# Fitting a minibinder to a Knr4/Smi1-like protein

A phenylalanine on a loop, next to a tyrosine, stands out in a site rich in aromatic and acidic side chains. The site belongs to our target, a Knr4/Smi1-like domain-containing protein from Bacillota.

The target sequence, possibly one domain of the protein: MGRISEYMEEMPEIYEDKVELNKSTYNENTLSLAPKALREFYAEYSKVDLPFGYIYSIENSLKGSKAEPFKSEGFFSFGFDGYFSYWLCLFTPDEDGLSFTFWDHESGADIDGAVYKDIIEFLEAMRSEYEENKDQWE

The starting binder, 70 residues long: MTREERRFVDRVTEEAAFHGEAGVAETIVRTRKTLGEEGDKLSPEERQRLTKLAEVLQNRLNLNRARRAR

All structures and binding effects here are computed, not measured. Each change is made to the working design, the best so far. The starting binder has no reliable predicted placement on the target, so its contacts are unknown.

## Design 1

Would glutamate in place of Phe18, in the binder's first helix, improve on the starting design?

Result: No, a predicted setback. Neither version docks convincingly, so contacts cannot explain it.

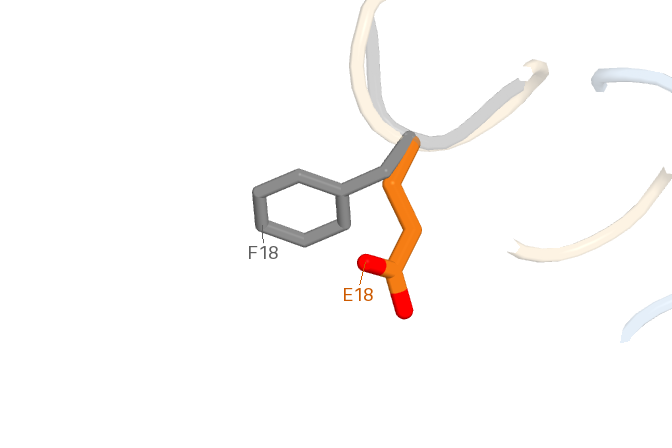
Glutamate (orange) replaces Phe18 (gray), with the old binder laid onto the new pose and no target residue (otherwise blue) near enough to draw. Throughout, dashed lines are the polar contacts of just the one model drawn; only those that persist from model to model count as bonds in the text.

## Design 2

Is glutamine in place of the same Phe18 affinity-enhancing, affinity-reducing or neutral?

Result: Affinity-reducing, as modelled. Placement stays uncertain, but two losses with polar replacements suggest that this position prefers a hydrophobic side chain.

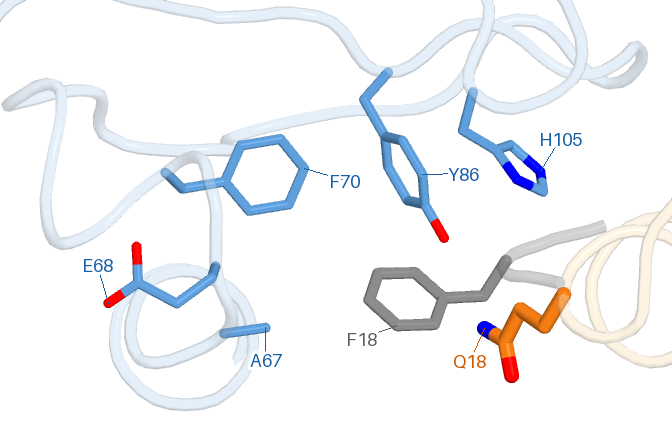
Glutamine replaces Phe18, shown with target Ala67, Glu68, Phe70, Tyr86 and His105.

## Design 3

Do methionine in place of Arg6 and tyrosine in place of Arg11, both in the binder's first helix, strengthen or weaken the complex?

Result: They are predicted to weaken it. Two positive charges go, but their effects cannot be separated, and no dependable contacts emerge.

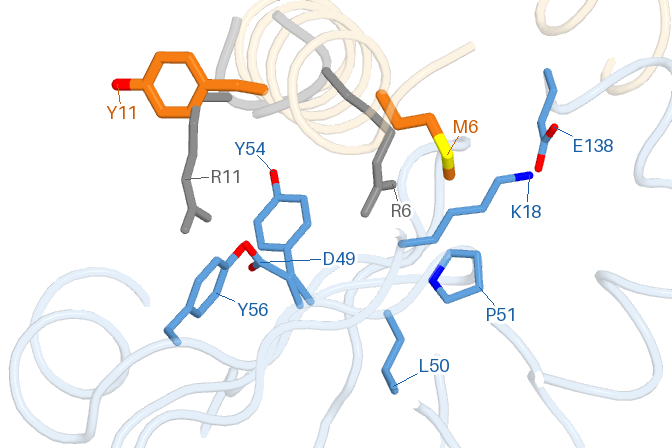
Methionine and tyrosine replace Arg6 and Arg11, with target residues including Lys18, Asp49, Tyr54 and Tyr56.

## Design 4

Does serine in place of Asp10, in the binder's first helix, improve binding?

Result: No, the prediction is roughly neutral, with the docking still unresolved. The acid seems dispensable, but the change is not kept.

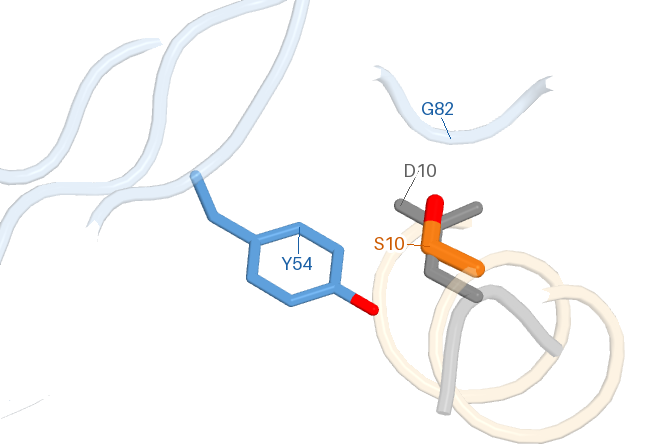
Serine replaces Asp10, shown with target Tyr54 and Gly82.

## Design 5

In what direction, if any, would the longer glutamate in place of Asp10 move binding?

Result: Downward, by prediction. The charge is unchanged, so length may matter, though there is no trustworthy pose to check.

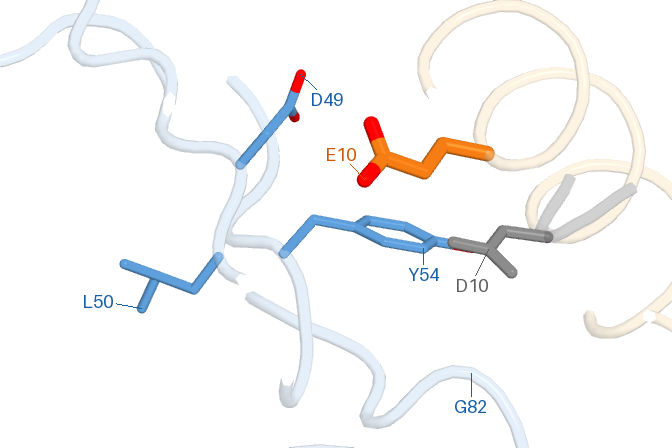
Glutamate replaces Asp10, shown with target Asp49, Leu50, Tyr54 and Gly82.

## Design 6

Would serine in place of Arg7, in the first helix, make the binder better?

Result: Probably not; predicted binding looks unchanged. The binder still finds no definite position, and Arg7 stays.

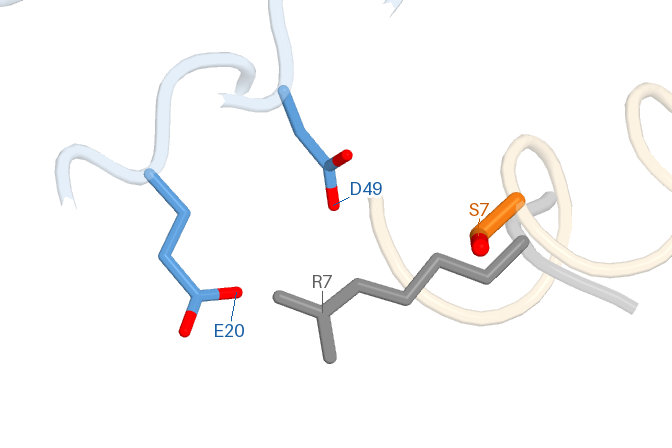
Serine replaces Arg7, shown with target Glu20 and Asp49.

## Design 7

Would tyrosine in place of Thr13, also in the first helix, improve on the working design?

Result: No, a computed setback. The ring may be too bulky, but without a settled pose that is a guess.

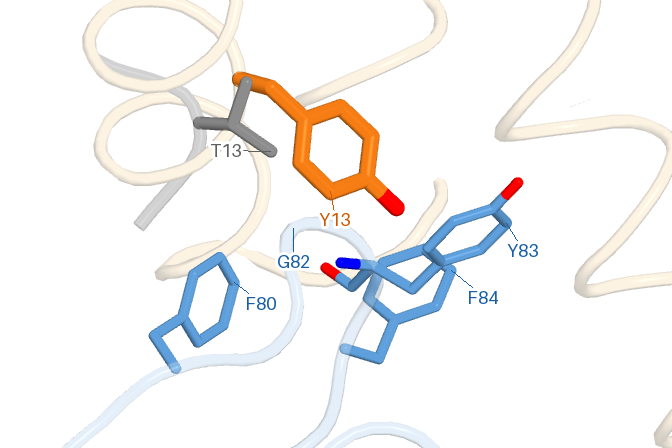
Tyrosine replaces Thr13, shown with target Phe80, Gly82, Tyr83 and Phe84.

## Design 8

Is arginine in place of Asn64, in the binder's third helix, affinity-enhancing, affinity-reducing or neutral?

Result: Strongly affinity-enhancing in the prediction, and this becomes the working design. The binder now docks confidently. Its Arg64 forms a salt bridge with target Asp104, makes a backbone hydrogen bond with Tyr83, and lies against Tyr83, Phe84 and Glu106. Arginine probably suits these loops because its long, flat-tipped side chain can cover aromatic rings while reaching an acid.

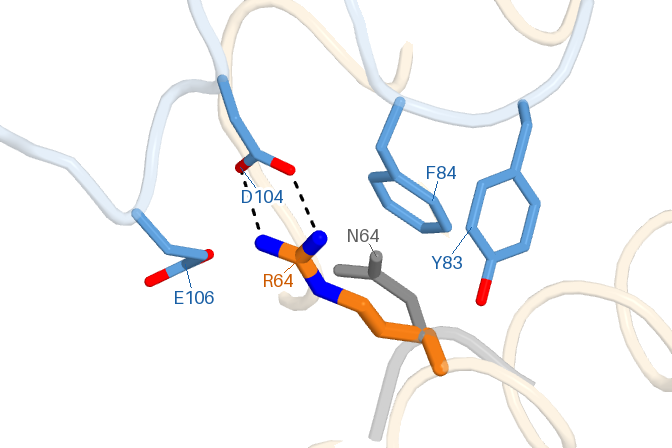
Arginine replaces Asn64, shown with target Tyr83, Phe84, Asp104 and Glu106.

## Design 9

Val24, in the binder's second helix, rests on target Phe84. Does lysine in its place strengthen or weaken the complex?

Result: It greatly weakens the modelled complex, and the placement becomes uncertain. A long, charged side chain is probably a poor substitute for compact hydrophobic contact with the ring.

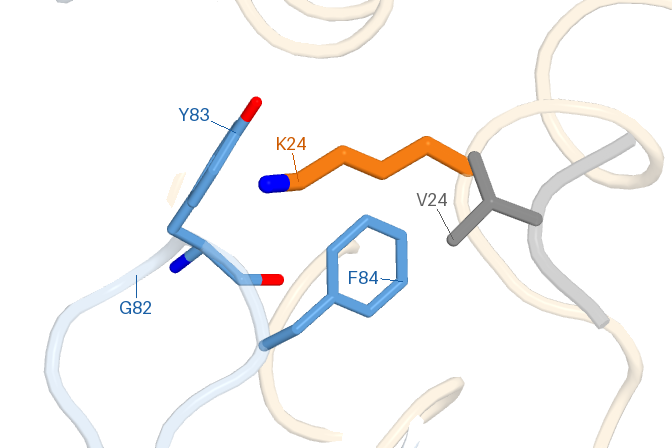
Lysine replaces Val24, shown with target Gly82, Tyr83 and Phe84.

## Design 10

His19, in the binder's first helix, only grazes target His105. Does threonine in its place improve binding?

Result: No, it makes predicted binding far worse, and the docking is no longer reliable. So light a contact does not explain the loss; the branched threonine might disturb the helix.

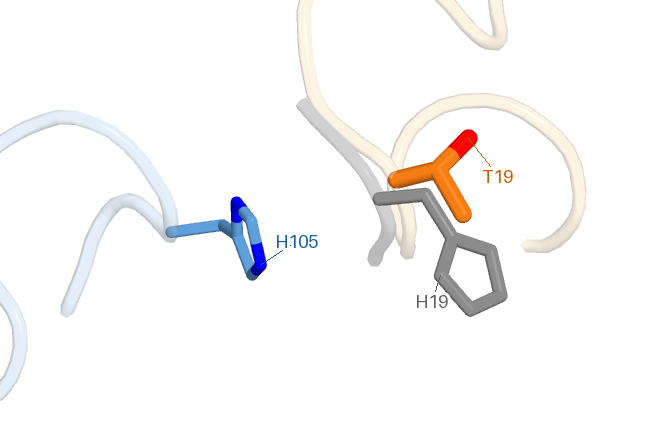
Threonine replaces His19, shown with target His105.

## Design 11

In what direction, if any, would alanine in place of Val24, the binder residue resting on target Phe84, move binding?

Result: Sharply downward in the prediction, leaving no clear pose. Alanine may be too short to reach the ring. Taken with the lysine result, this suggests that both size and hydrophobicity matter.

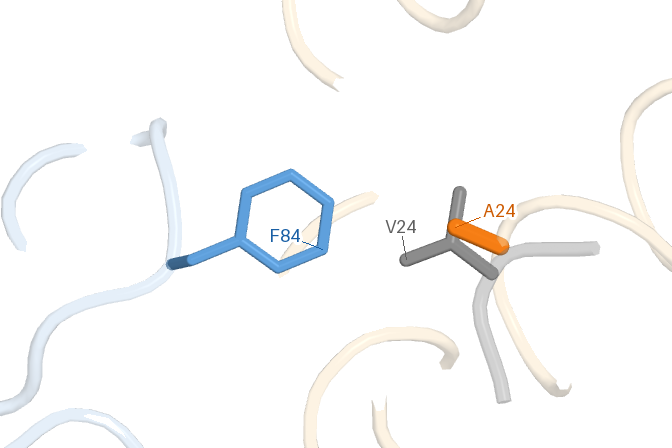
Alanine replaces Val24, shown with target Phe84.

## Design 12

Binder Arg6 leans on target Lys18 and hydrogen-bonds to the backbone of Lys18 and Leu50. Binder Arg64 engages target Tyr83, Phe84, Asp104 and Glu106. Would valine in place of Arg6, with alanine in place of Arg64, make the binder better?

Result: Probably not; it looks far worse in the model and loses its defined placement. Given Design 8, removing Arg64 is the likely cause, although the valine's share is unknown.

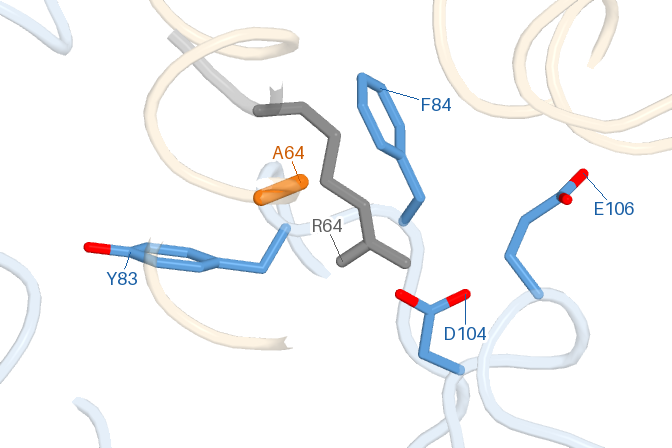
Alanine replaces Arg64, shown with target Tyr83, Phe84, Asp104 and Glu106.

## Design 13

Arg3, in the binder's first helix, forms a salt bridge with target Glu20. Would alanine in its place improve on the working design?

Result: No, a predicted setback. Ala3 merely brushes target Asp17. Binder Arg7 and Leu63 gain contact with target Asp49 and Asn133, respectively, apparently too little to repay the lost charge pair.

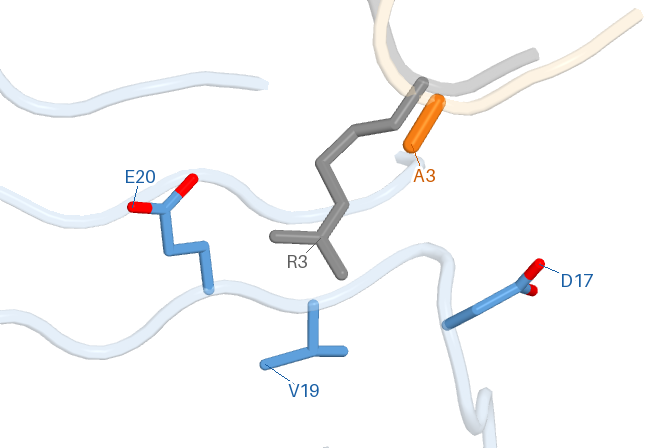
Alanine replaces Arg3, shown with target Asp17, Val19 and Glu20.

## Design 14

Binder Asp10 touches target Tyr54 and Gly82, with a backbone hydrogen bond to Tyr54, while binder Thr13 sits against target Phe80 and Tyr83. Is asparagine in place of Asp10, with methionine in place of Thr13, affinity-enhancing, affinity-reducing or neutral?

Result: Affinity-enhancing, as computed, and both changes are carried forward. Asn10 keeps the Tyr54 interactions but leaves Gly82, and Met13 adds target Phe84 to its neighbors. Binder Leu63 gains contact with target Asn133, while binder Phe18 loses target Ala67. Flexible methionine may fit the aromatic cluster where rigid tyrosine does not, and asparagine removes a negative charge facing an acidic target. Neither can be credited alone.

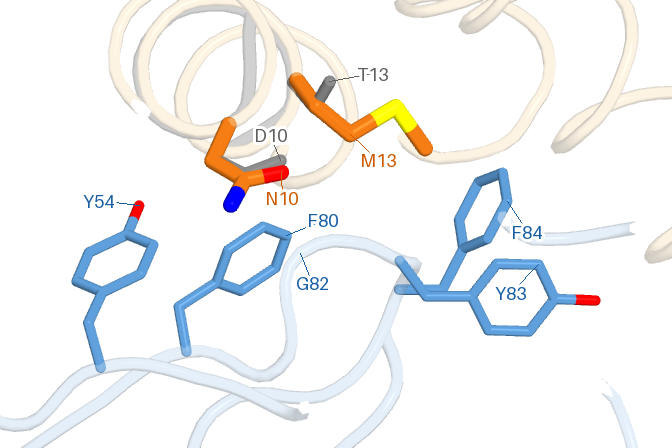
Asparagine and methionine replace Asp10 and Thr13, shown with target Tyr54, Phe80, Gly82, Tyr83 and Phe84.

## Design 15

Asn59, in the binder's third helix, scarcely reaches target Gln136 and Glu138. Does lysine in its place strengthen or weaken the complex?

Result: It strengthens the predicted complex and joins the working design. Lys59 lies along Gln136 and hydrogen-bonds to the backbone of Glu138, although binder Glu14 loses its packing against target Tyr86. Greater reach and a positive charge plausibly suit this acidic end of the target.

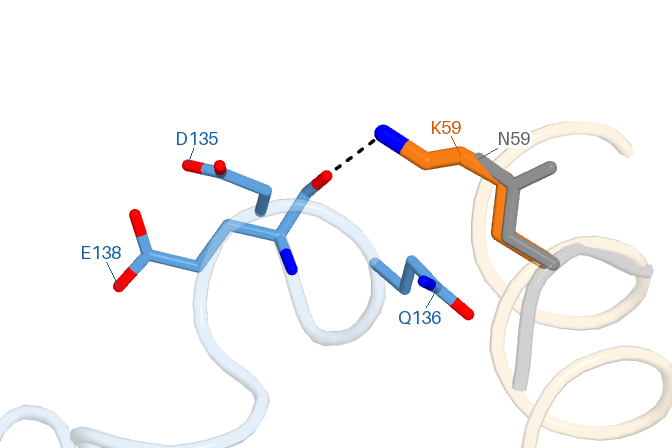
Lysine replaces Asn59, shown with target Asp135, Gln136 and Glu138.

## Design 16

Binder Arg3 pairs with target Glu20 and hydrogen-bonds to the backbone of Asp17. Binder Phe18 nestles among target Phe70, Tyr86 and Trp103, with a backbone hydrogen bond to Tyr86. Does threonine in place of Arg3, with valine in place of Phe18, improve binding?

Result: No, it makes modelled binding far worse. Thr3 keeps the Asp17 bond but not the salt bridge, and Val18 gives up the aromatic contacts. Binder Ala17, Val18 and Gly20 gain backbone hydrogen bonds with target His105, while binder Met13 and Ala17 leave target Phe80 and binder Glu14 loses its backbone bond with Tyr86. The first helix seems to shift, and either change could contribute.

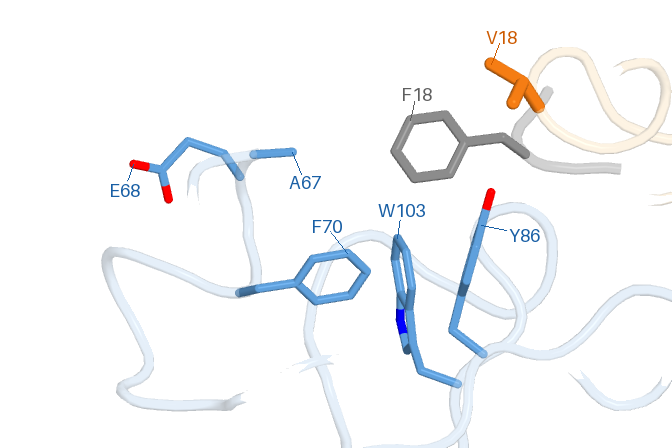
Valine replaces Phe18, shown with target Ala67, Glu68, Phe70, Tyr86 and Trp103.

## Which design ranks highest?

Design 15 does, combining Asn10, Met13, Lys59 and Arg64. It is predicted to bind far better than the start, with a confidently modelled interface.

Its sequence: MTREERRFVNRVMEEAAFHGEAGVAETIVRTRKTLGEEGDKLSPEERQRLTKLAEVLQKRLNLRRARRAR

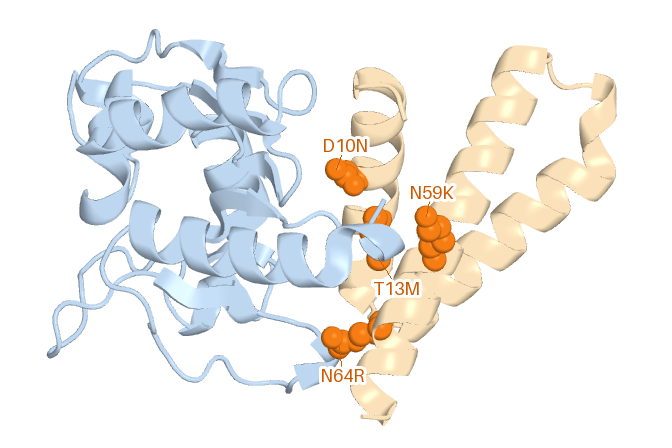
The final complex, with the target pale blue, the binder pale orange and side chains that differ from the start as orange spheres.

## What does this target want from a binder?

The predictions favor surrounding target Tyr83 and Phe84. The clearest support is for arginine at binder position 64, which also reaches target Asp104. Valine at 24 supplies compact hydrophobic contact, and methionine at 13 is favored together with asparagine at 10.

They also favor phenylalanine at binder position 18, facing target Phe70, Tyr86 and Trp103, and long, positive side chains at the acidic edges: arginine at 3 for target Glu20, and lysine at 59 for target Gln136 and Glu138.

In the binder, the predictions argue against lysine or alanine at 24, threonine at 19, and shortening Arg3 or Arg64. Glutamate or glutamine at 18, tyrosine at 13 and glutamate at 10 are also disfavored, though only tested in a binder without a reliable pose.